A minibinder against Cytophagales copper-containing nitrite reductase

The target was a copper-containing nitrite reductase from Cytophagales, or possibly one domain of it. The binding site lay mostly on its loops.

Target sequence: MSKNSICLTLLILIFASCGQSKTSNENTLATIKDTKILQYAIEGKVLYENYCANCHQKDGTGLGKLIPPLNPSDYMLADIGRTARIIKHGQKGEIEVNGVKYDQVMPSNPRLTNMEIAQIMTYIYNIWGNKEGVIDANRVGDYLQEKSTAED

Starting binder, 69 residues: SKEEADRAEAEFLRTAKDLREQGLEALRRELGGRFTPEKENQFDAAHMQVTIKAYREFKAIQALRAALQ

Modelled complex:
């Protein structure tokens, strides 16, 4: 009896130490000091989990070669306005993220409001080592109306 | 081998694109003039969720095979 209990306890302790892949240096909501950024990002996290995390994962690392990462993403950081347009309108065609090619369709989110997109973007642009500051609804509105000159 | 695993993954990703195109074509034939951008978006969202589940199973099988070698 005690031998079997000791073995099960040891197995549980071994499995309890499963923090090998954690990164201790990532920004999290707890590290955000500016109250306005934090208020946007708290609601942005809820929206991210509802609209984005099913594909991009809760930690933003994507899914192999199927779904590109956001954490980190040279593609996302290169053009903040493009990110707003992708969230709203989706993405088709091949892109390259961190040297890896992705060519699956990202569906649109036409019912997300400018404020909701602003909250999502404030979340993803102020965690994972990012420090963009507040992305507000007016900035999102401007981004959604812009045509990218890099597209030509 | 790693080369075989990479080739199988490329095949999976290509097949996912082909299945999307075939499913959209079938949906367009079914709906005719009732096919809309909203219907396409709903299809793409649903197809991606199925593809994600299949991809996770595929990667789990690849990992198991690698561990048995």
């Amino acid at each position: 009896m005690s031998k079997n209990s000791i073995c099960l306890t040891l197995l549980i302790l071994i499995f309890a130490s499963c923090g090998q892949s954690k990164t201790s240096n990532e920004n999290t909501l707890a590290t955000i000091k500016d109250t306005k950024i934090l208020q946007y990002a708290i609601e942005g996290k809820v929206l991210y989990e509802n609209y984005c995390a099913n594909c991009h994962q809760k930690d933003g690392t994507g899914l192999g070669k199927l779904i590109p990462p956001l954490n980190p993403s040279d593609y996302m950081l290169a053009d903040i306005g493009r990110t707003a347009r992708i969230i709203k309108h989706g993405q088709k065609g091949e892109i390259e993220v961190n040297g890896v090619k992705y060519d699956q369709v990202m569906p649109s989110n036409p019912r997300l409001t400018n404020m909701e997109i602003a909250q999502i973007m404030t979340y993803i642009y102020n965690i994972w080592g990012n420090k963009e500051g507040v992305i507000d609804a007016n900035r999102v509105g401007d981004y959604l109306q812009e045509k990218s000159t890099a597209e030509d | 081998s790693k080369e075989e695993a990479d080739r199988a993954e490329a095949e999976f990703l290509r097949t996912a694109k082909d299945l999307r195109e075939q499913g959209l074509e079938a949906l367009r034939r079914e709906l005719g003039g009732r096919f809309t951008p909203e219907k396409e978006n709903q299809f793409d969202a649903a197809h991606m969720q199925v593809t994600i589940k299949a991809y996770r199973e595929f990667k789990a099988i690849q990992a198991l095979r690698a561990a048995l070698q």

The site included a stretch from Leu63 to Ile67, another from Asp103 to Pro110, and Asn54, Cys55, Gln57 and Lys92. The binder laid two helices across it. Nothing was measured at the bench, so all structures and effects on binding are computed predictions. Each variant was made from the best design so far, called the parent, and compared with it.

The first mutation was Asn41 to Thr, in the binder's second helix. Asn41 rested against target Ser108 and hydrogen-bonded to its backbone and side chain. For predicted binding, the mutation was very harmful. The variant could not be placed reliably on the target, perhaps because the shorter, branched threonine could not reproduce the bonds of the amide.

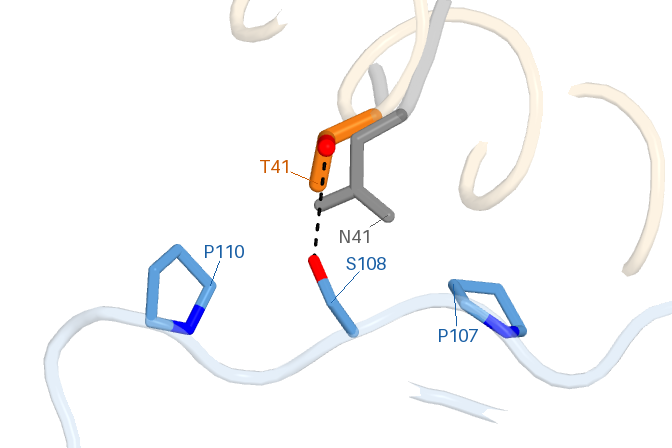
Binder Asn41 to Thr near target Pro107, Ser108 and Pro110, with the old side chain gray, the new one orange and target residues blue. Dashes in these pictures mark polar contacts in a single prediction; the text goes by what most predictions agree on, which may be fewer bonds.

Binder Leu13, in the first helix, lay against target Lys65 and Leu66 and made a backbone hydrogen bond to Gln104. With Leu13 to Glu, the binder was predicted to underperform the parent badly. No dependable bound structure emerged. Putting a charge against the target's leucine probably carried a cost for shedding water.

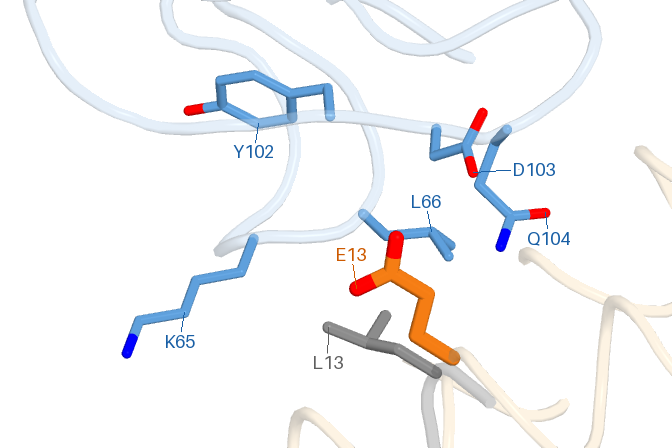
Binder Leu13 to Glu near target Lys65, Leu66 and Gln104.

Binder Tyr55, in the second helix, covered target Leu63, Gly64 and Leu66 and hydrogen-bonded to the backbone of Lys65. Calculations indicated that Tyr55 to Ile strongly disfavored complex formation. The binder's position became uncertain, suggesting that hydrophobicity alone could not replace a broad ring tipped with a hydroxyl.

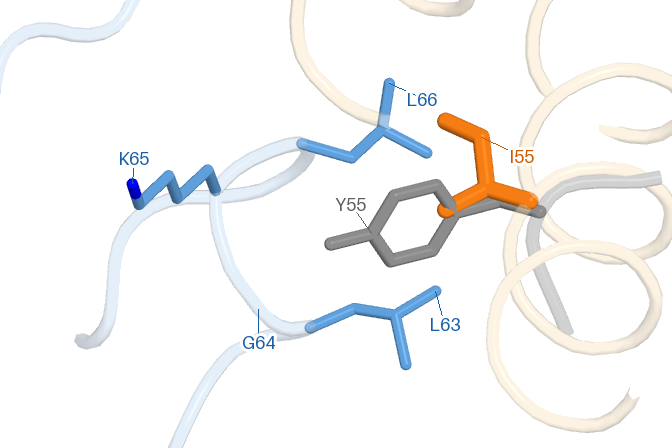
Binder Tyr55 to Ile, laid onto the parent's pose, beside target Leu63, Gly64, Lys65 and Leu66.

Glu40 to Tyr replaced a second-helix residue that formed a salt bridge with target Lys92. The computed verdict was a severely impaired binder. It had no well-defined placement, plausibly because the target's lysine had lost its negative partner.

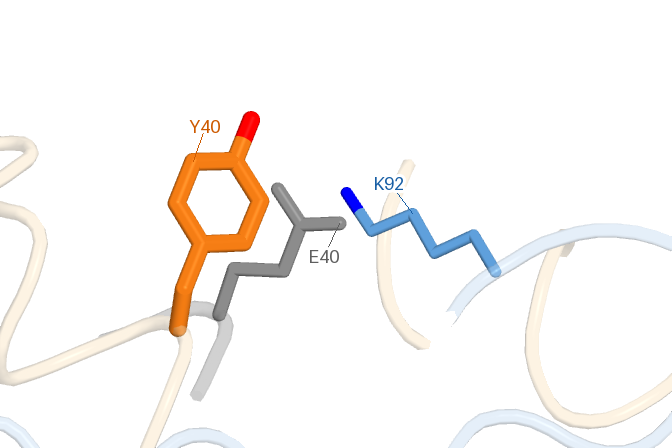
Binder Glu40 to Tyr beside target Lys92.

Glu40 to Met exchanged the same salt-bridging residue for a flexible, nonpolar one. Predicted affinity declined sharply, and the complex again could not be modelled with confidence. Two quite different uncharged replacements had fared alike, which pointed to the charge as the important feature.

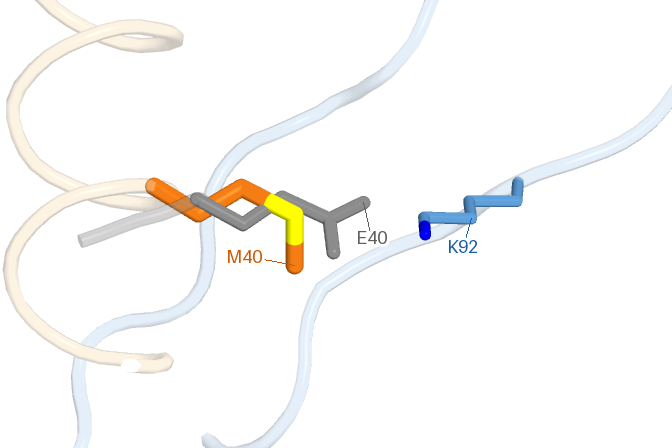
Binder Glu40 to Met beside target Lys92.

Binder Glu21, in the first helix, had no lasting contact with the target. The binder with Glu21 to Lys was expected to bind about as avidly as the parent. The lysine also stayed clear of the target, which probably explained why a charge reversal mattered so little. The starting design remained the parent.

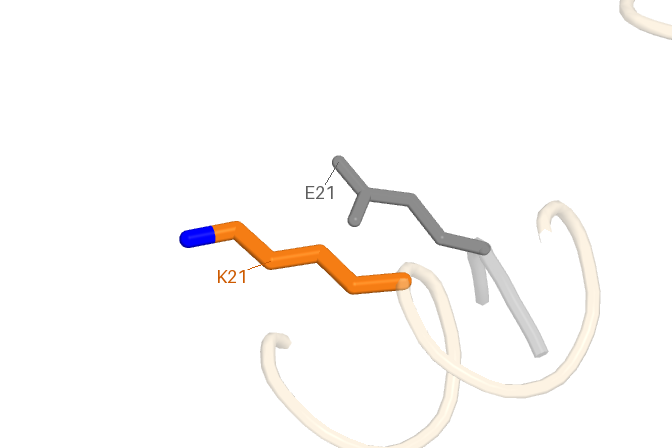
Binder Glu21 to Lys, with no target residue close enough to draw.

Glu11 to Leu changed another first-helix residue that did not engage the target. For predicted binding, it was highly beneficial, and this variant became the parent. Leu11 formed no stable contact either, so the interface did not explain the gain. Leucine favors helices and may have steadied the binder's fold.

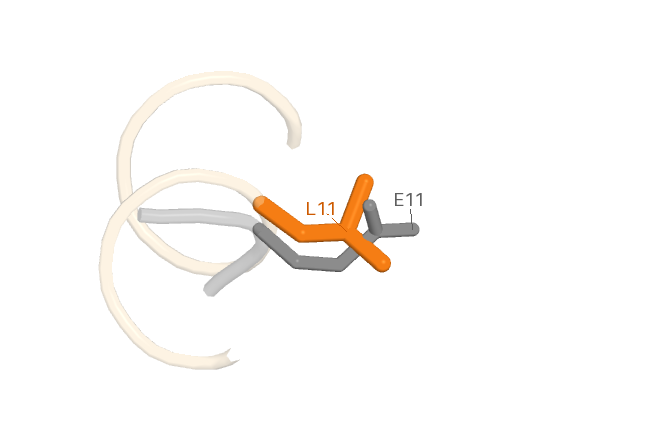
Binder Glu11 to Leu, with no target residue in drawing range.

Binder Ala16, also in the first helix, only grazed target Gln104. With Ala16 to Met, the binder outperformed the parent in the model, and the mutation was carried forward. Met16 had no persistent target contact, but binder Met48 now reached target Cys55 and Gln104. Binder Leu13 lost its bond to target Gln104, and binder Lys17 and Ile52 stopped packing against target Asp103 and Ile67, respectively. Any benefit was probably indirect, through a shift in how the helices sat.

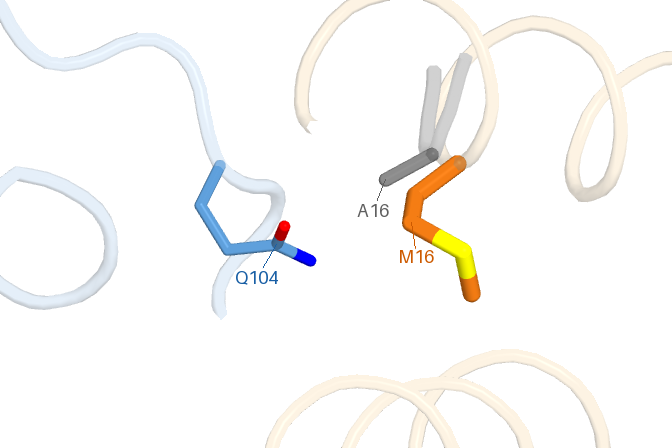
Binder Ala16 to Met near target Gln104.

Binder Asp44, in the second helix, leaned on target Val105. Calculations indicated that Asp44 to Phe was roughly neutral toward complex formation, and it was not kept. The ring touched both Val105 and Lys92 of the target. Binder Arg20 hydrogen-bonded to target Gln104 and was no longer near the like charge of Lys92, while binder Met48 left target Cys55. These changes may have offset one another.

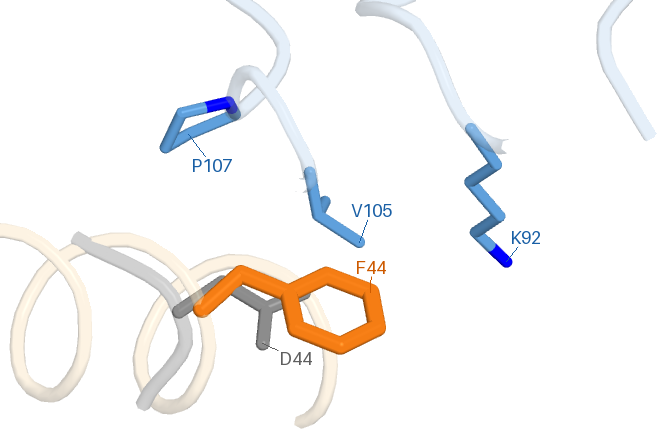
Binder Asp44 to Phe among target Lys92, Val105 and Pro107.

The next variant combined Asp6 to Glu, Glu9 to Thr, Met16 to Phe and Asp44 to Leu. In the first helix, Asp6 had brushed target Lys65, Glu9 had packed against it and Met16 had no regular partner; Asp44 had touched target Val105. The computed verdict was a greatly impaired binder. None of the new first-helix residues held onto the target, while Leu44 stayed on Val105. Binder Arg20 and Met48 shifted as they had with Phe44, so suspicion fell on the first helix, though no single mutation could be blamed.

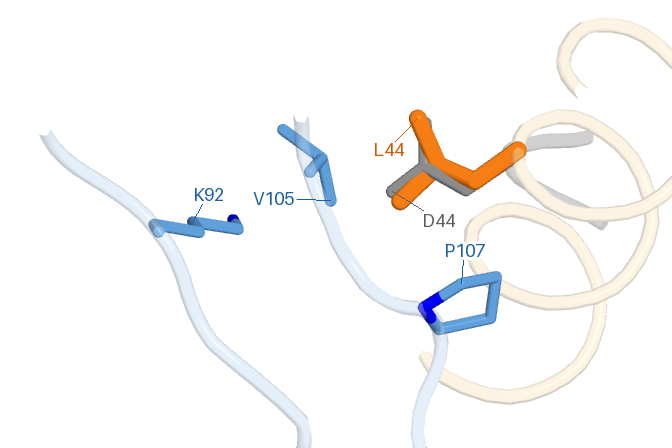
Binder Asp44 to Leu among target Lys92, Val105 and Pro107.

Tyr55 to Gln put a flexible amide in place of the ring spanning target Leu63 to Leu66. Predicted affinity declined steeply. Gln55 still touched both leucines but lost Gly64 and the bond to the Lys65 backbone. New hydrogen bonds from binder Glu9 and Arg56 to the target backbone, at Lys65 and Asn54 respectively, apparently could not make up for the ring's fit.

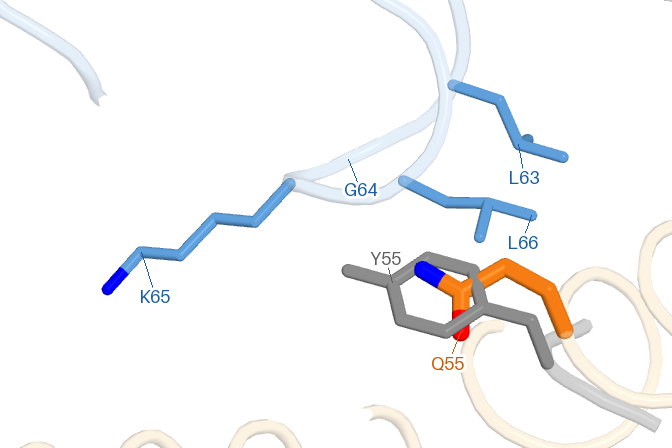
Binder Tyr55 to Gln beside target Leu63, Gly64, Lys65 and Leu66.

Ser1 to Gly, Leu24 to Val, Glu25 to Asp and Asp44 to Asn came together. Ser1 at the binder's tip and Leu24 and Glu25 in its first helix lay outside the interface, while Asp44 met target Val105. This binder was expected to bind more avidly than the parent and replaced it. Asn44 kept the Val105 contact. Binder Leu13 regained its bond to target Gln104 and binder Lys17 its packing on target Asp103, while binder Met48 left target Cys55 and Gln104. Binder Arg20 was no longer close to target Lys92, which may have eased repulsion, but the credit belonged to the set as a whole.

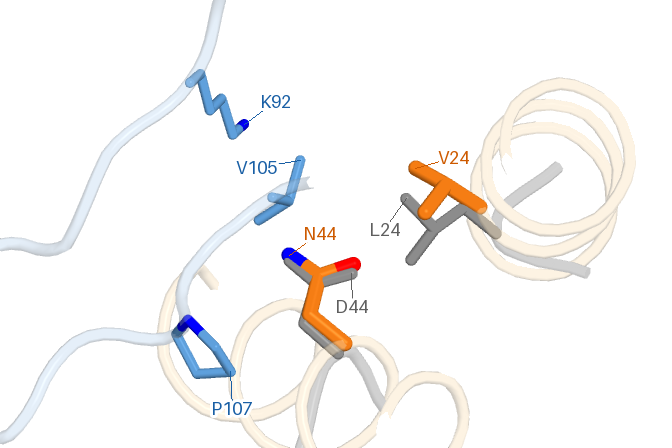
Binder Asp44 to Asn and Leu24 to Val, with target Lys92, Val105 and Pro107.

Another variant joined Leu13 to His, Arg20 to Ile, Asn44 to Val and Tyr55 to Glu. Leu13 and Tyr55 had held the loop around target Leu66, and Arg20 and Asn44 had touched target Val105. For predicted binding, the combination was very harmful. His13 preserved the leucine's contacts, but Ile20 only skimmed target Val105, Val44 moved to target Pro107, and Glu55 lost target Gly64 and the backbone bond. The salt bridge to target Lys92 and the bond to the Ser108 side chain also disappeared, while contacts formed at Pro110, suggesting that the binder had slipped.

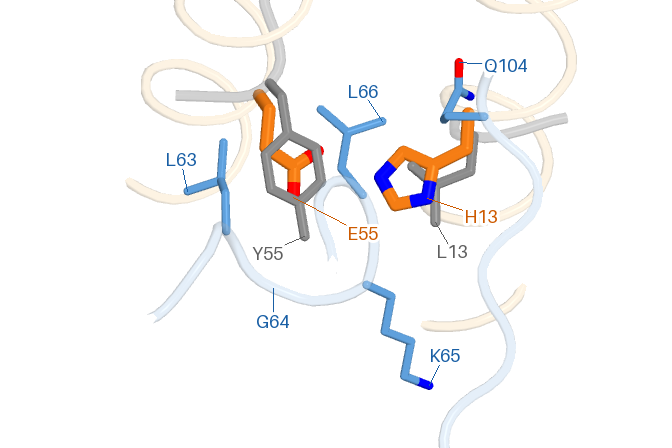
Binder Tyr55 to Glu and Leu13 to His, with target Leu63 through Leu66 and Gln104.

Leu13 to Phe enlarged the side chain lying on target Lys65 and Leu66. In the model, this binder underperformed the parent. Phe13 retained that packing but lost the backbone bond to target Gln104, and binder Lys17 no longer packed against target Asp103. The bulkier ring may have nudged the first helix away from that loop.

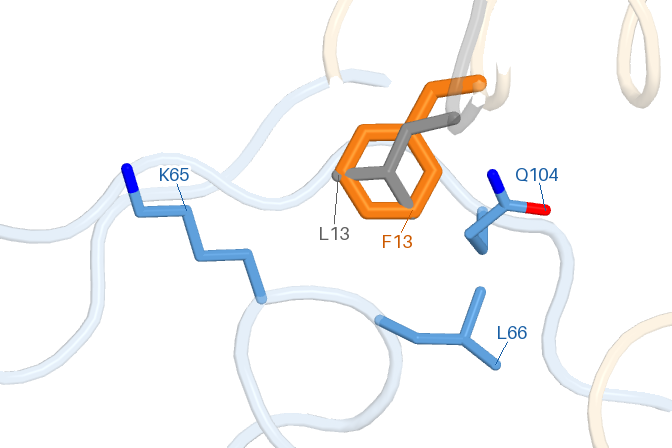
Binder Leu13 to Phe near target Lys65, Leu66 and Gln104.

Gly1 to Ser, Leu11 to Glu and Asn44 to Asp restored starting residues, alongside Lys39 to Ala in the second helix. Of the residues replaced, only Asn44 had consistently touched the target, at Val105. The computed verdict was a heavily impaired binder. Asp44 contacted target Val105 and Pro107, and binder Arg20 again approached the like charge of target Lys92. Losing Leu11 was a likely contributor, given its earlier effect alone, but this variant did not separate the causes.

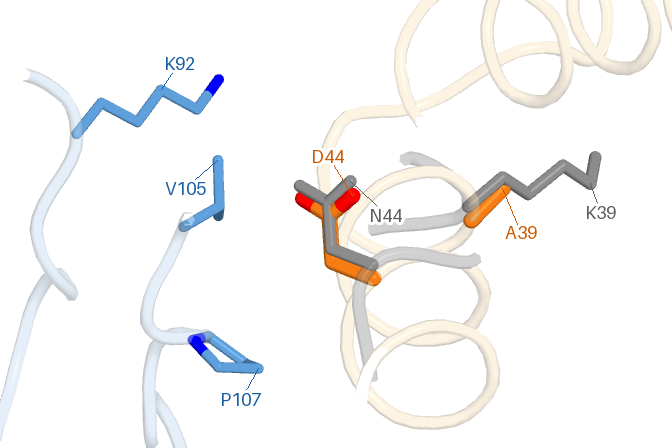
Binder Asn44 to Asp and Lys39 to Ala, with target Lys92, Val105 and Pro107.

Binder Ile52, in the second helix, sat against target Cys55 and Leu63. For the Ile52 to Met variant, predicted affinity held steady, and the parent was retained. Methionine kept those contacts and extended to target Leu66 and Ile67. The cost of ordering a more flexible chain may have cancelled the extra packing.

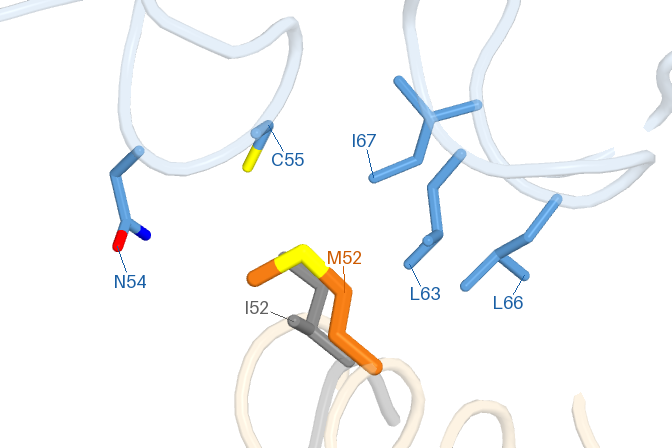
Binder Ile52 to Met among target Cys55, Leu63, Leu66 and Ile67.

Binder Ala45, in the same helix, rested on target Pro107. The binder with Ala45 to Met was expected to bind about as avidly as the parent, and it was not carried forward. Met45 stayed on the proline, joined by binder Asn44, while binder Met48 lost target Ile67. There seemed to be room for a longer side chain but little reward.

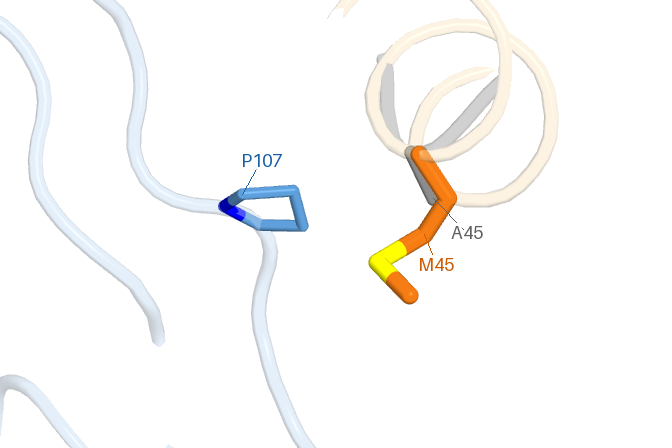
Binder Ala45 to Met beside target Pro107.

Glu9 to Phe, Ala45 to Ile, Gln49 to Met and Tyr55 to Arg were made together. The old residues had, in order, touched target Lys65, touched Pro107, hydrogen-bonded to Asn54 and covered the loop around Gly64. Calculations indicated that the set strongly disfavored complex formation. Phe9 and Ile45 kept their partners, but Met49 gave up the hydrogen bond and only brushed target Cys55. Arg55 reached the target's leucines without the Gly64 contact or backbone bond. That resembled Gln55 and made the missing tyrosine a plausible cause, though the other mutations may have contributed.

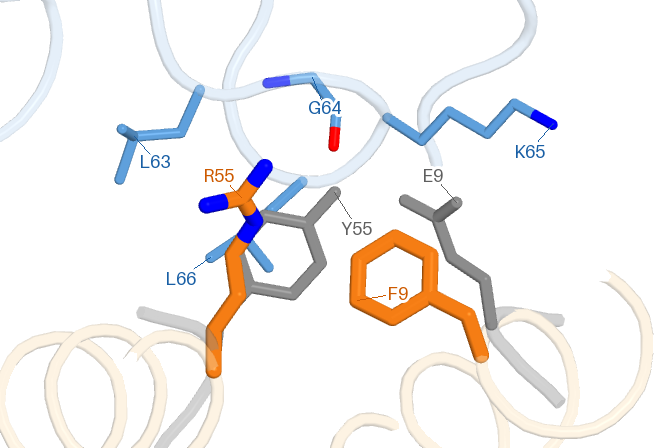
Binder Tyr55 to Arg and Glu9 to Phe beside target Leu63, Gly64, Lys65 and Leu66.

Asp6 to Glu, now on its own, lengthened a first-helix residue in glancing contact with target Lys65. For predicted binding, it was inconsequential, and the parent stood. Glu6 made no sustained contact, although binder Asn41 picked up target Pro107. This mutation was therefore unlikely to have driven the loss in the earlier combination that contained it.

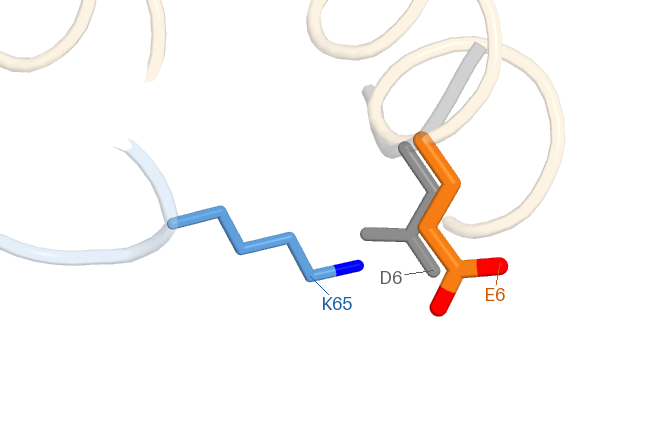
Binder Asp6 to Glu near target Lys65.

The best design overall carried Ser1 to Gly, Glu11 to Leu, Ala16 to Met, Leu24 to Val, Glu25 to Asp and Asp44 to Asn. It was predicted to bind far better than the starting design, and its interface was modelled with confidence.

Final sequence: GKEEADRAEALFLRTMKDLREQGVDALRRELGGRFTPEKENQFNAAHMQVTIKAYREFKAIQALRAALQ

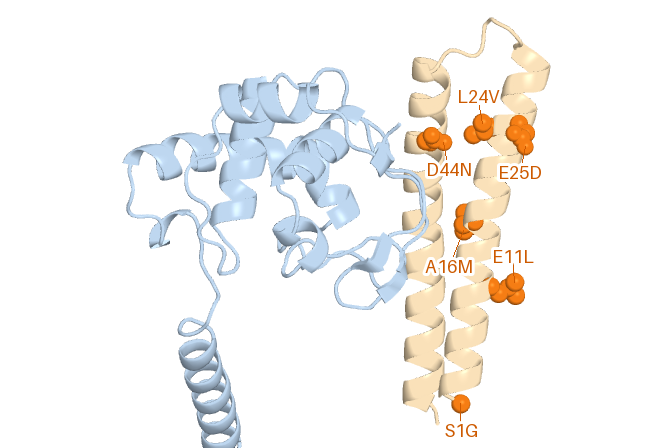
The whole final complex, with the target pale blue, the binder pale orange and side chains that differ from the start as orange spheres.

The predictions favored a binder that kept Tyr55 across the target's Leu63 to Leu66 loop, a moderately sized, nonpolar Leu13 on target Lys65 and Leu66, an acidic Glu40 opposite target Lys92, and the amide of Asn41 on target Ser108. Every variant that replaced one of these did worse, so the changes to avoid were removing the tyrosine, adding charge or bulk at 13, neutralizing 40 and shortening 41. Binder positions 44, 45 and 52 accepted certain larger or longer nonpolar side chains, but added contact brought no clear predicted gain. The gains came at or beyond the edge of the interface, from Leu11, Met16 and the set that included a neutral Asn44 on target Val105.